The target was a putative blue copper protein from Flavihumibacter petaseus.

Target sequence: MVFVSLAGCSKGDSYGSSGSNNNNGNNNTSTVLMENNNYSKASLTIKKGSTVTWKNNDYTTHNVTADDNSFNSGDIIAGYSYSRKFDASGTFPYHCTHHATMKATVVVN

Starting minibinder sequence: DSARAEIRRIIDEMISKIDAANGGGPPPQASMSKKKMKKLTKLNKQLETAARNNDVKGVKKVADEHVKVALQ

Modelled complex:
Amino acid sequence: MVFVSLAGCSKGDSYGSSGSNNNNGNNNTSTVLMENNNYSKASLTIKKGSTVTWKNNDYTTHNVTADDNSFNSGDIIAGYSYSRKFDASGTFPYHCTHHATMKATVVVN
Amino acid sequence: DSARAEIRRIIDEMISKIDAANGGGPPPQASMSKKKMKKLTKLNKQLETAARNNDVKGVKKVADEHVKVALQ
Repeated sequence: MVFVSLAGCSKGDSYGSSGSNNNNGNNNTSTVLMENNNYSKASLTIKKGSTVTWKNNDYTTHNVTADDNSFNSGDIIAGYSYSRKFDASGTFPYHCTHHATMKATVVVN
Repeated sequence: DSARAEIRRIIDEMISKIDAANGGGPPPQASMSKKKMKKLTKLNKQLETAARNNDVKGVKKVADEHVKVALQ
């Protein structure tokens, strides 16, 4: 069941829920890839208490730094990962300090 | 072009080997010693340079060393 992210994202509609739980990935764990100097999800919505894992799938070093500095992974080497549990509801924009255009958001409900 | 595609393939293979050695998932950054981190940081810079130059042999050589250090 592969939903090519290009097809979903390129159609300009980020909502399309029709009464089923979208639970791709672990119920309490979600993964974001860092590849081609980008995060694989520009916006990730999770439940309070969930863990997000960022995996560096690039040969360059990346990091996960909250725009308000409330969390900072430090540098993540190629093939390595950083995980953070999100216990508070809110919207958490973040970026990579090495690549100014590399940005994304975690939305915790 | 074929050089860039081959470089992407080499990097994917490198990362897959690290995943496999870690039981099928990426190892956490927090588990890495300062010494290993310094070595891998230097190797990542070398990977980037070889890739920018379309140096497929250079990428392969450095990727192999990256895996070796990561698995120590």

All structures and effects on binding described here were computed predictions, plausible perhaps, but never measured.

Once Ile15→Phe/Pro27→Glu was introduced, the binder was predicted to bind far more weakly than the starting design. In its first helix, Ile15 had rested against the target's Asn57 and Gly79, and the larger Phe also reached Ala78. In the binder's loop, Glu27 still touched target Tyr80 but lost the backbone-to-backbone hydrogen bond with Ser81. Other losses included the salt bridge from binder Arg8 to target Asp58. Either edit could have disturbed the fit, and the starting sequence remained the working design.

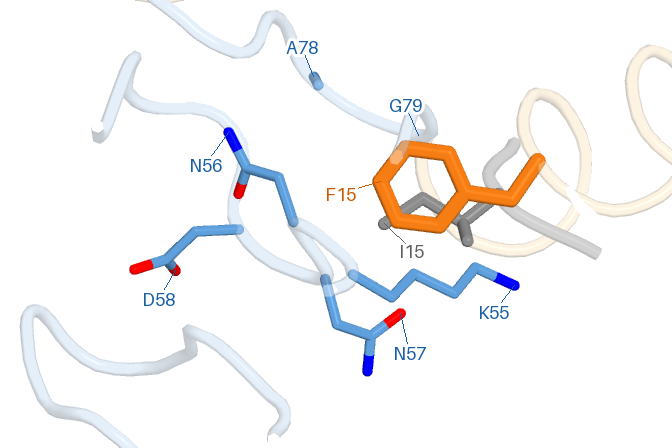
Ile15→Phe near target Asn57, Ala78 and Gly79, with the old side chain in gray, the new one in orange and target residues in blue. Here and below, any dashes link polar atoms that lie close in one sampled model; a bond that most other predictions lack is treated as absent in the text.

With Pro27→Val/Met32→Leu, the binder was predicted to hold the target more avidly. Val27 preserved proline's contact with target Tyr80 and its backbone hydrogen bonds to Ser81, while Leu32 kept methionine's contact with Tyr80 but left Ile77. Elsewhere, binder Ile18 met target Tyr80, binder Pro26 traded target Ser81 for Thr53, and binder Asn44 gained a hydrogen bond to target Thr61, although binder His66 lost its bond to target Ala78. The two branched, nonpolar residues may together have seated the loop better. This mutant became the working design.

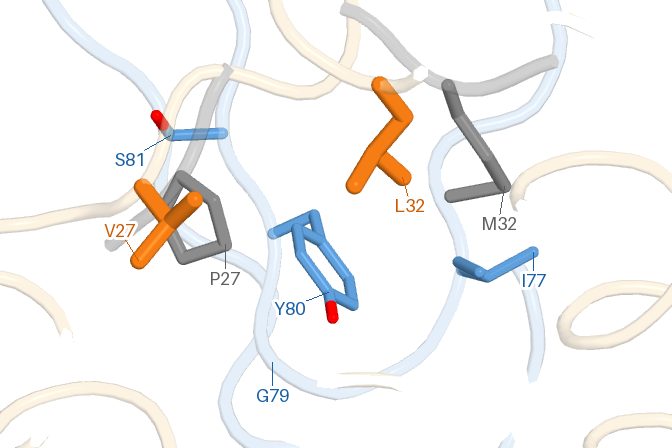
Pro27→Val/Met32→Leu beside target Ile77, Gly79, Tyr80 and Ser81.

In a word, the prediction for Arg8→Thr/Ala51→Val was worse. In the working design, binder Arg8 only grazed target Asn36, and the shorter Thr made no lasting contact. In the second helix, Val51 lay against target Tyr59 just as Ala had. These small differences did not explain the loss, though removing a positive charge or crowding the tyrosine could have contributed. Neither edit was kept.

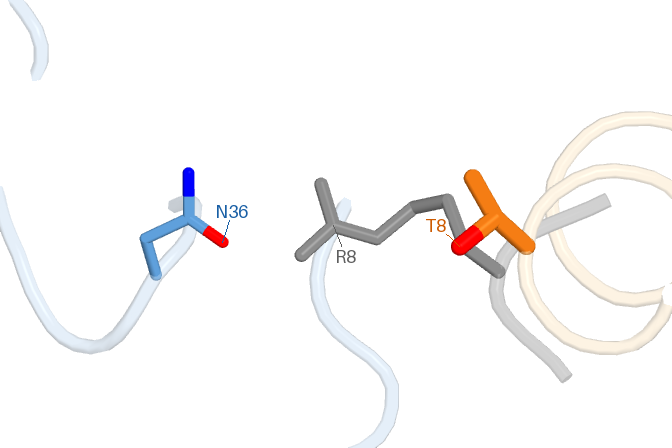
Arg8→Thr with target Asn36.

Once Pro26→Ala/Leu32→Met was in the sequence, predicted affinity was lower. Binder Pro26 had leaned on target Thr53, whereas Ala touched Lys55, and the restored Met32 still met target Tyr80. Proline restricts the backbone and leucine is less flexible than methionine, so the loop may have become harder to hold in place. The two effects could not be separated, and the working design stayed as it was.

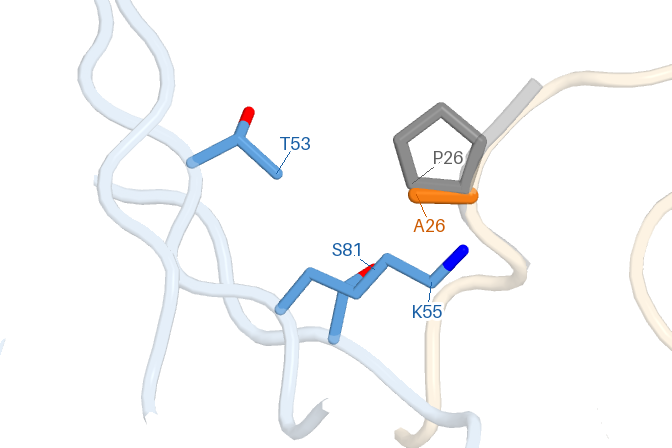
Pro26→Ala near target Thr53, Lys55 and Ser81.

Introduced into the working design, Glu48→Lys/Ala51→Val produced a large loss in predicted binding. From the binder's second helix, Glu48 had lain along target Tyr59 and Thr60 and hydrogen-bonded to the backbone and side chain of Thr61. Lys kept the packing but lost those bonds, as might be expected when a carboxylate acceptor gives way to a donor. Val51 still touched target Tyr59, and binder His66 regained its bond to target Ala78. The Thr61 bonds offered a likely explanation, but Val51 had now appeared in two poorer mutants and could not be cleared. Both edits were dropped.

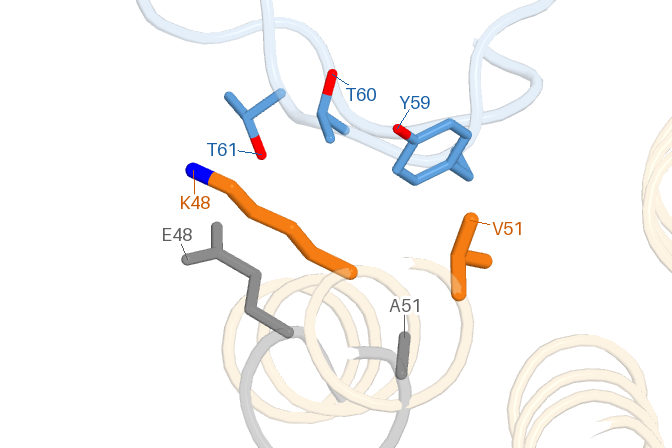
Glu48→Lys/Ala51→Val beside target Tyr59, Thr60 and Thr61.

Once Ala70→Gln was introduced, the design became a weaker binder in the prediction. Ala70, in the binder's third helix, had only brushed target Tyr80. Gln pressed against that residue, and binder His66 now did too. The added contact did not account for the decline, although placing a polar amide against an aromatic ring may have cost it favorable interactions with water. Ala70 was retained.

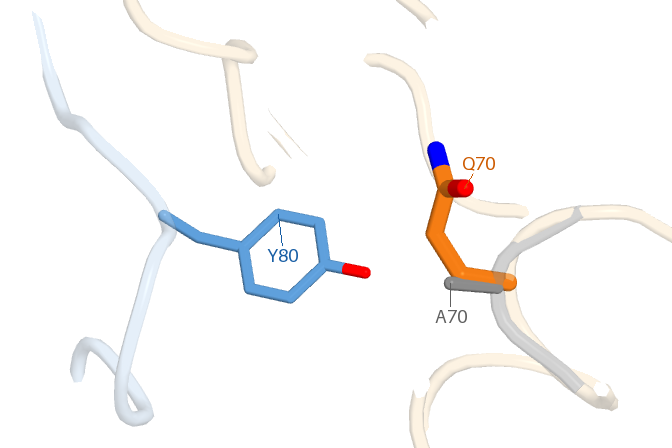
Ala70→Gln beside target Tyr80, with the old binder laid onto the new pose.

With Leu47→Tyr, the binder was expected to bind far less avidly. Both side chains reached from the second helix to target Tyr59, but in the mutant the neighboring binder residue Glu48 lost its hydrogen bond to the side chain of target Thr61. Because this edit stood alone, the loss could be assigned to it. The long, rigid ring probably fitted poorly in a space suited to leucine and disturbed the polar contact next door. Leu47 stayed.

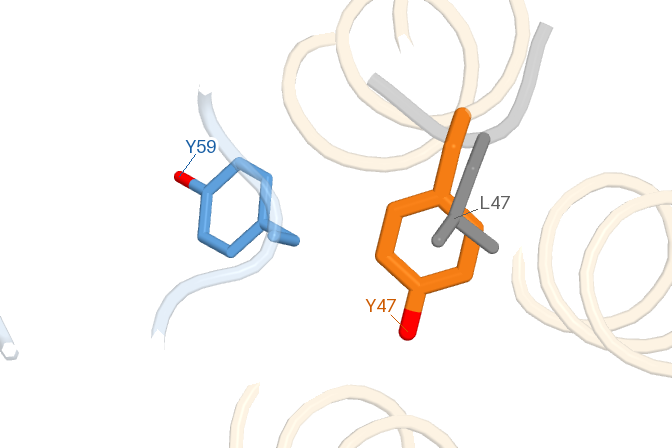
Leu47→Tyr with target Tyr59.

The one-word verdict on Leu32→Asn, as computed, was worse. Asn still reached target Tyr80 from the binder's loop, but nearby binder Gln29 lost its contact with target Ile76. Asparagine is close to leucine in size and much more polar, so the result suggested that this side of Tyr80 preferred a hydrophobic partner. The edit was discarded.

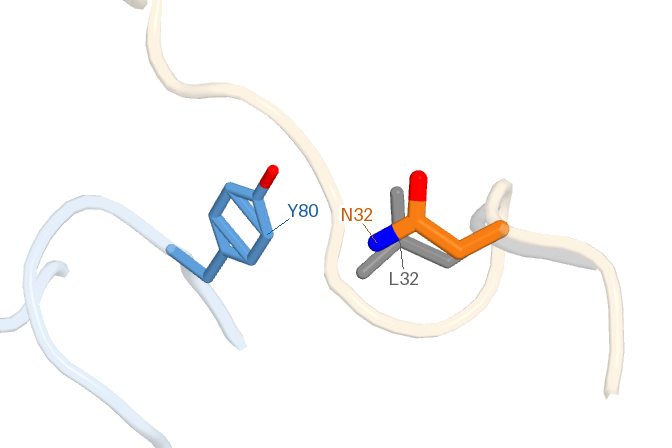
Leu32→Asn beside target Tyr80, with the old binder superimposed on the new pose.

Once Arg4→Gln/Ile15→Phe/Gln29→Met/Leu40→Asn was in the sequence, modelled affinity was much lower. Binder Gln29 had hydrogen-bonded to the backbone of target Asp75 and Ile77, which the side chain of Met could not do. Leu40 had given target Ile77 and Tyr80 a nonpolar surface, whereas Asn touched Ile77 and hydrogen-bonded to Tyr80. Phe15 again extended to target Ala78, and Gln4 merely skimmed target Tyr59. Binder Ile18, Pro26 and Met37 also lost contacts. Exchanging polar and nonpolar roles at positions 29 and 40 plausibly hurt, but no edit was isolated, and none was kept.

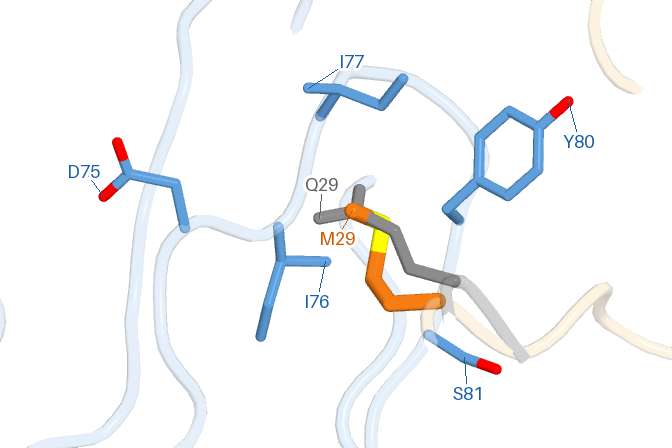
Gln29→Met among target Asp75, Ile76, Ile77, Tyr80 and Ser81, with the old binder laid onto the new pose.

Placed in the working design, Ile11→Met/Gln29→Tyr/Glu48→Asp/Arg52→Gln produced a steep fall in predicted binding. Tyr29 lost glutamine's hydrogen bonds to the backbone of target Asp75, Ile77 and Ser81. Asp48 kept glutamate's charge but, being a carbon shorter, apparently could not reach target Thr61. Met11 preserved the contact with target Tyr59, Gln52 gave up only marginal contacts, and binder Asn44 lost its bond to target Ala78. Weakening several polar anchors at once was the likeliest cause, and the mutant was set aside.

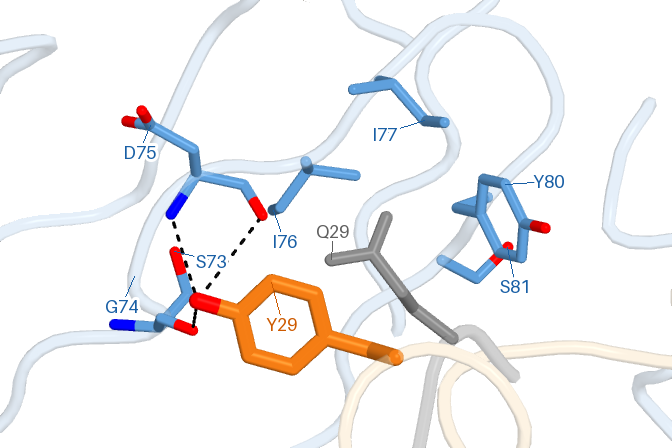
Gln29→Tyr near target Asp75, Ile76, Ile77, Tyr80 and Ser81.

Once Arg4→Lys/Thr41→Val/Asn44→Asp/Arg52→Gln was introduced, the binder was computed to be weaker. Binder positions 4, 41 and 52 had little or no contact before or after. Asp44, in the second helix, retained asparagine's contact with target Ile77 and its bond to the Ala78 backbone, but both it and binder Glu48 lost their hydrogen bonds to target Thr61. A new negative charge one helical turn from Glu48 may have repelled that side chain. The working design was left unchanged.

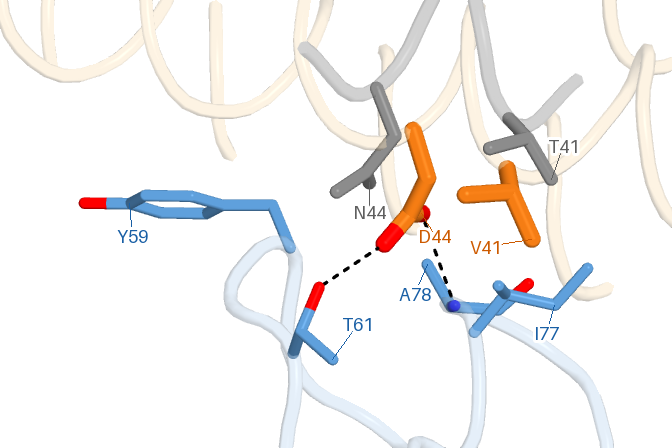
Asn44→Asp/Thr41→Val with target Tyr59, Thr61, Ile77 and Ala78.

With Ile18→Leu, the binder was expected to grip the target more avidly. This first-helix position touched target Tyr80 before and after the edit, and binder His66 gained a hydrogen bond to the same tyrosine. Leucine matches isoleucine in size but branches farther from the backbone and generally suits helices better, so a closer fit or a steadier helix could have explained the gain. Leu18 joined Val27 and Leu32 in the working design.

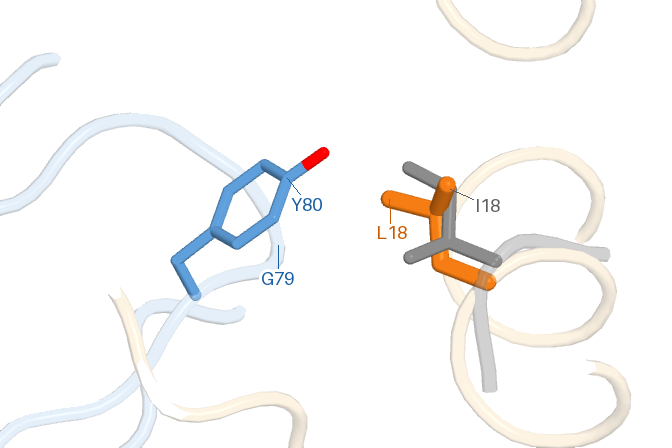
Ile18→Leu beside target Gly79 and Tyr80.

Summed up in a word, the predicted effect of Asn54→Leu was neutral. The position lay in the loop after the binder's second helix, and neither side chain made a lasting contact with the target. The added hydrophobic surface presumably had nothing on the target to bury itself against, and the edit was not carried forward.

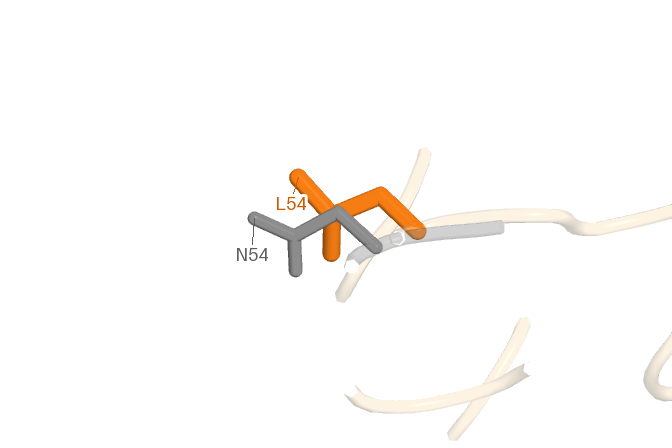
Asn54→Leu, with no target residue close enough to be drawn.

Once Met37→Leu was in the sequence, computed affinity was essentially unchanged. Met37, in the binder's second helix, had rested on target Ile77, which the shorter Leu scarcely reached. That contact therefore seemed to contribute little, a reminder that a residue can touch the target without being needed there. The working design kept Met37.

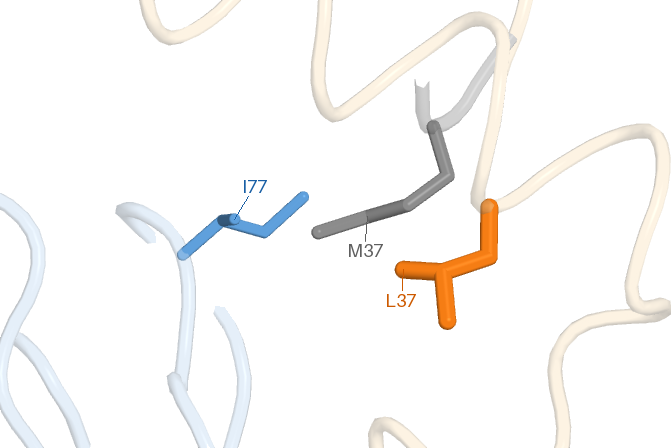
Met37→Leu with target Ile77.

Introduced into the working design, Ala5→Met/Asp19→Glu/Met37→Leu/His66→Met produced a gain in predicted binding. In the first helix, Glu19 kept aspartate's salt bridge to target Lys55, and its longer side chain also lay against the lysine. Position 5 stayed out of contact, Leu37 again drew back from target Ile77, and Met66 gave up histidine's bond to target Tyr80. Binder Met14, Leu18 and Leu40 gained contacts with target Ala78, Gly79 and Ile77, respectively, while binder Asn44 lost its bond to target Thr61. Closer packing may have outweighed the lost bonds. No edit could take sole credit, and Met37→Leu had been neutral alone. All four were carried forward.

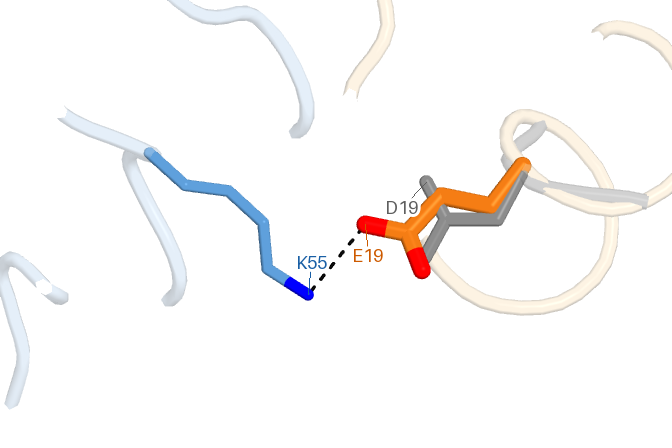
Asp19→Glu beside target Lys55.

Once Ile15→Leu/Leu32→Ala was introduced, the design was predicted to be a far weaker binder. Leu15 kept isoleucine's contact with target Asn57 but lost Gly79, and the small Ala32 hardly reached target Tyr80. Binder Met14 and Leu18 came away from target Ala78 and Tyr80, and the salt bridge between binder Arg8 and target Asp58, present again in the working design, disappeared. Together the edits seemed to loosen the packing around the target's Ala78 to Tyr80 stretch, and both were rejected.

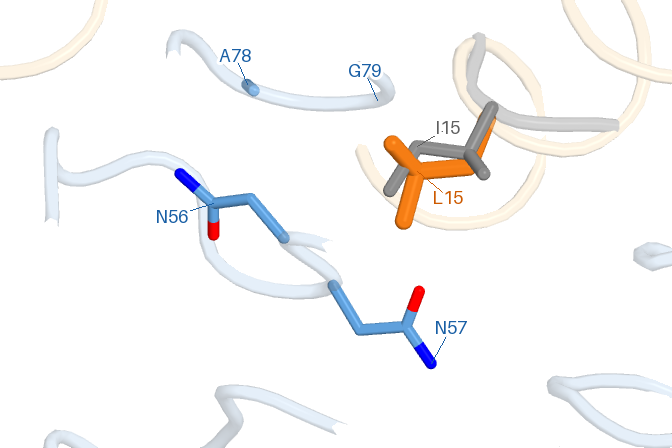
Ile15→Leu near target Asn56, Asn57, Ala78 and Gly79, with the old binder overlaid on the new pose.

The best design overall carried Ala5→Met/Ile18→Leu/Asp19→Glu/Pro27→Val/Met32→Leu/Met37→Leu/His66→Met. It was predicted to bind far better than the starting design, and its interface was modelled with confidence.

Final sequence: DSARMEIRRIIDEMISKLEAANGGGPVPQASLSKKKLKKLTKLNKQLETAARNNDVKGVKKVADEMVKVALQ

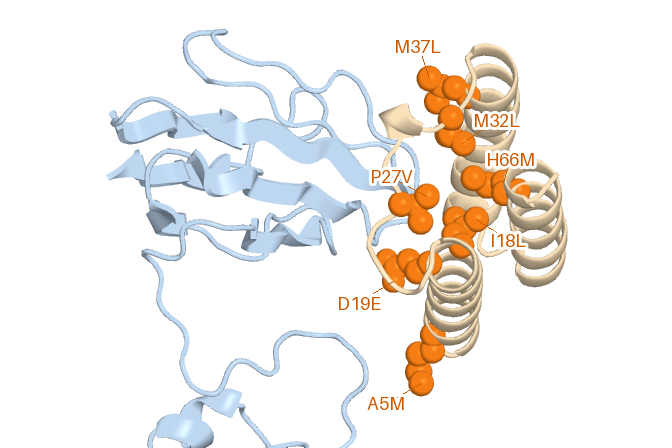
The whole final complex, with the target in pale blue, the binder in pale orange and the side chains that differ from the start as orange spheres.

Taken together, the predictions favored a binder that met the target's Tyr59 and Tyr80 with aliphatic side chains. Binder Leu18, Val27, Leu32 and Leu40 surrounded Tyr80, while binder Ile11, Leu47 and Ala51 lay against Tyr59. Nearby, binder Met14 and Ile15 covered target Asn57, Ala78 and Gly79, and binder Pro26 rested on target Thr53 and Lys55.

They also favored polar residues of particular length and charge: Gln29 for the backbone of target Asp75 and Ile77, a neutral Asn44 for the backbone of target Tyr59 and Ala78, and Glu48 for target Thr61. The binder's loop backbone at positions 27 and 29 paired with target Ser81, and binder Arg8 and Glu19 supplied opposite charges for target Asp58 and Lys55.

Single edits argued against Tyr at binder position 47, Asn at 32 and Gln at 70. Combined edits warned, less conclusively, against replacing binder Ile15, Pro26, Gln29 or Glu48, shrinking Leu32, enlarging Ala51, making position 40 polar or making position 44 acidic. Positions 37 and 54 tolerated leucine. At the heart of the interface, the predictions favored modest changes of shape that kept the nonpolar packing and left Gln29, Asn44 and Glu48 in place.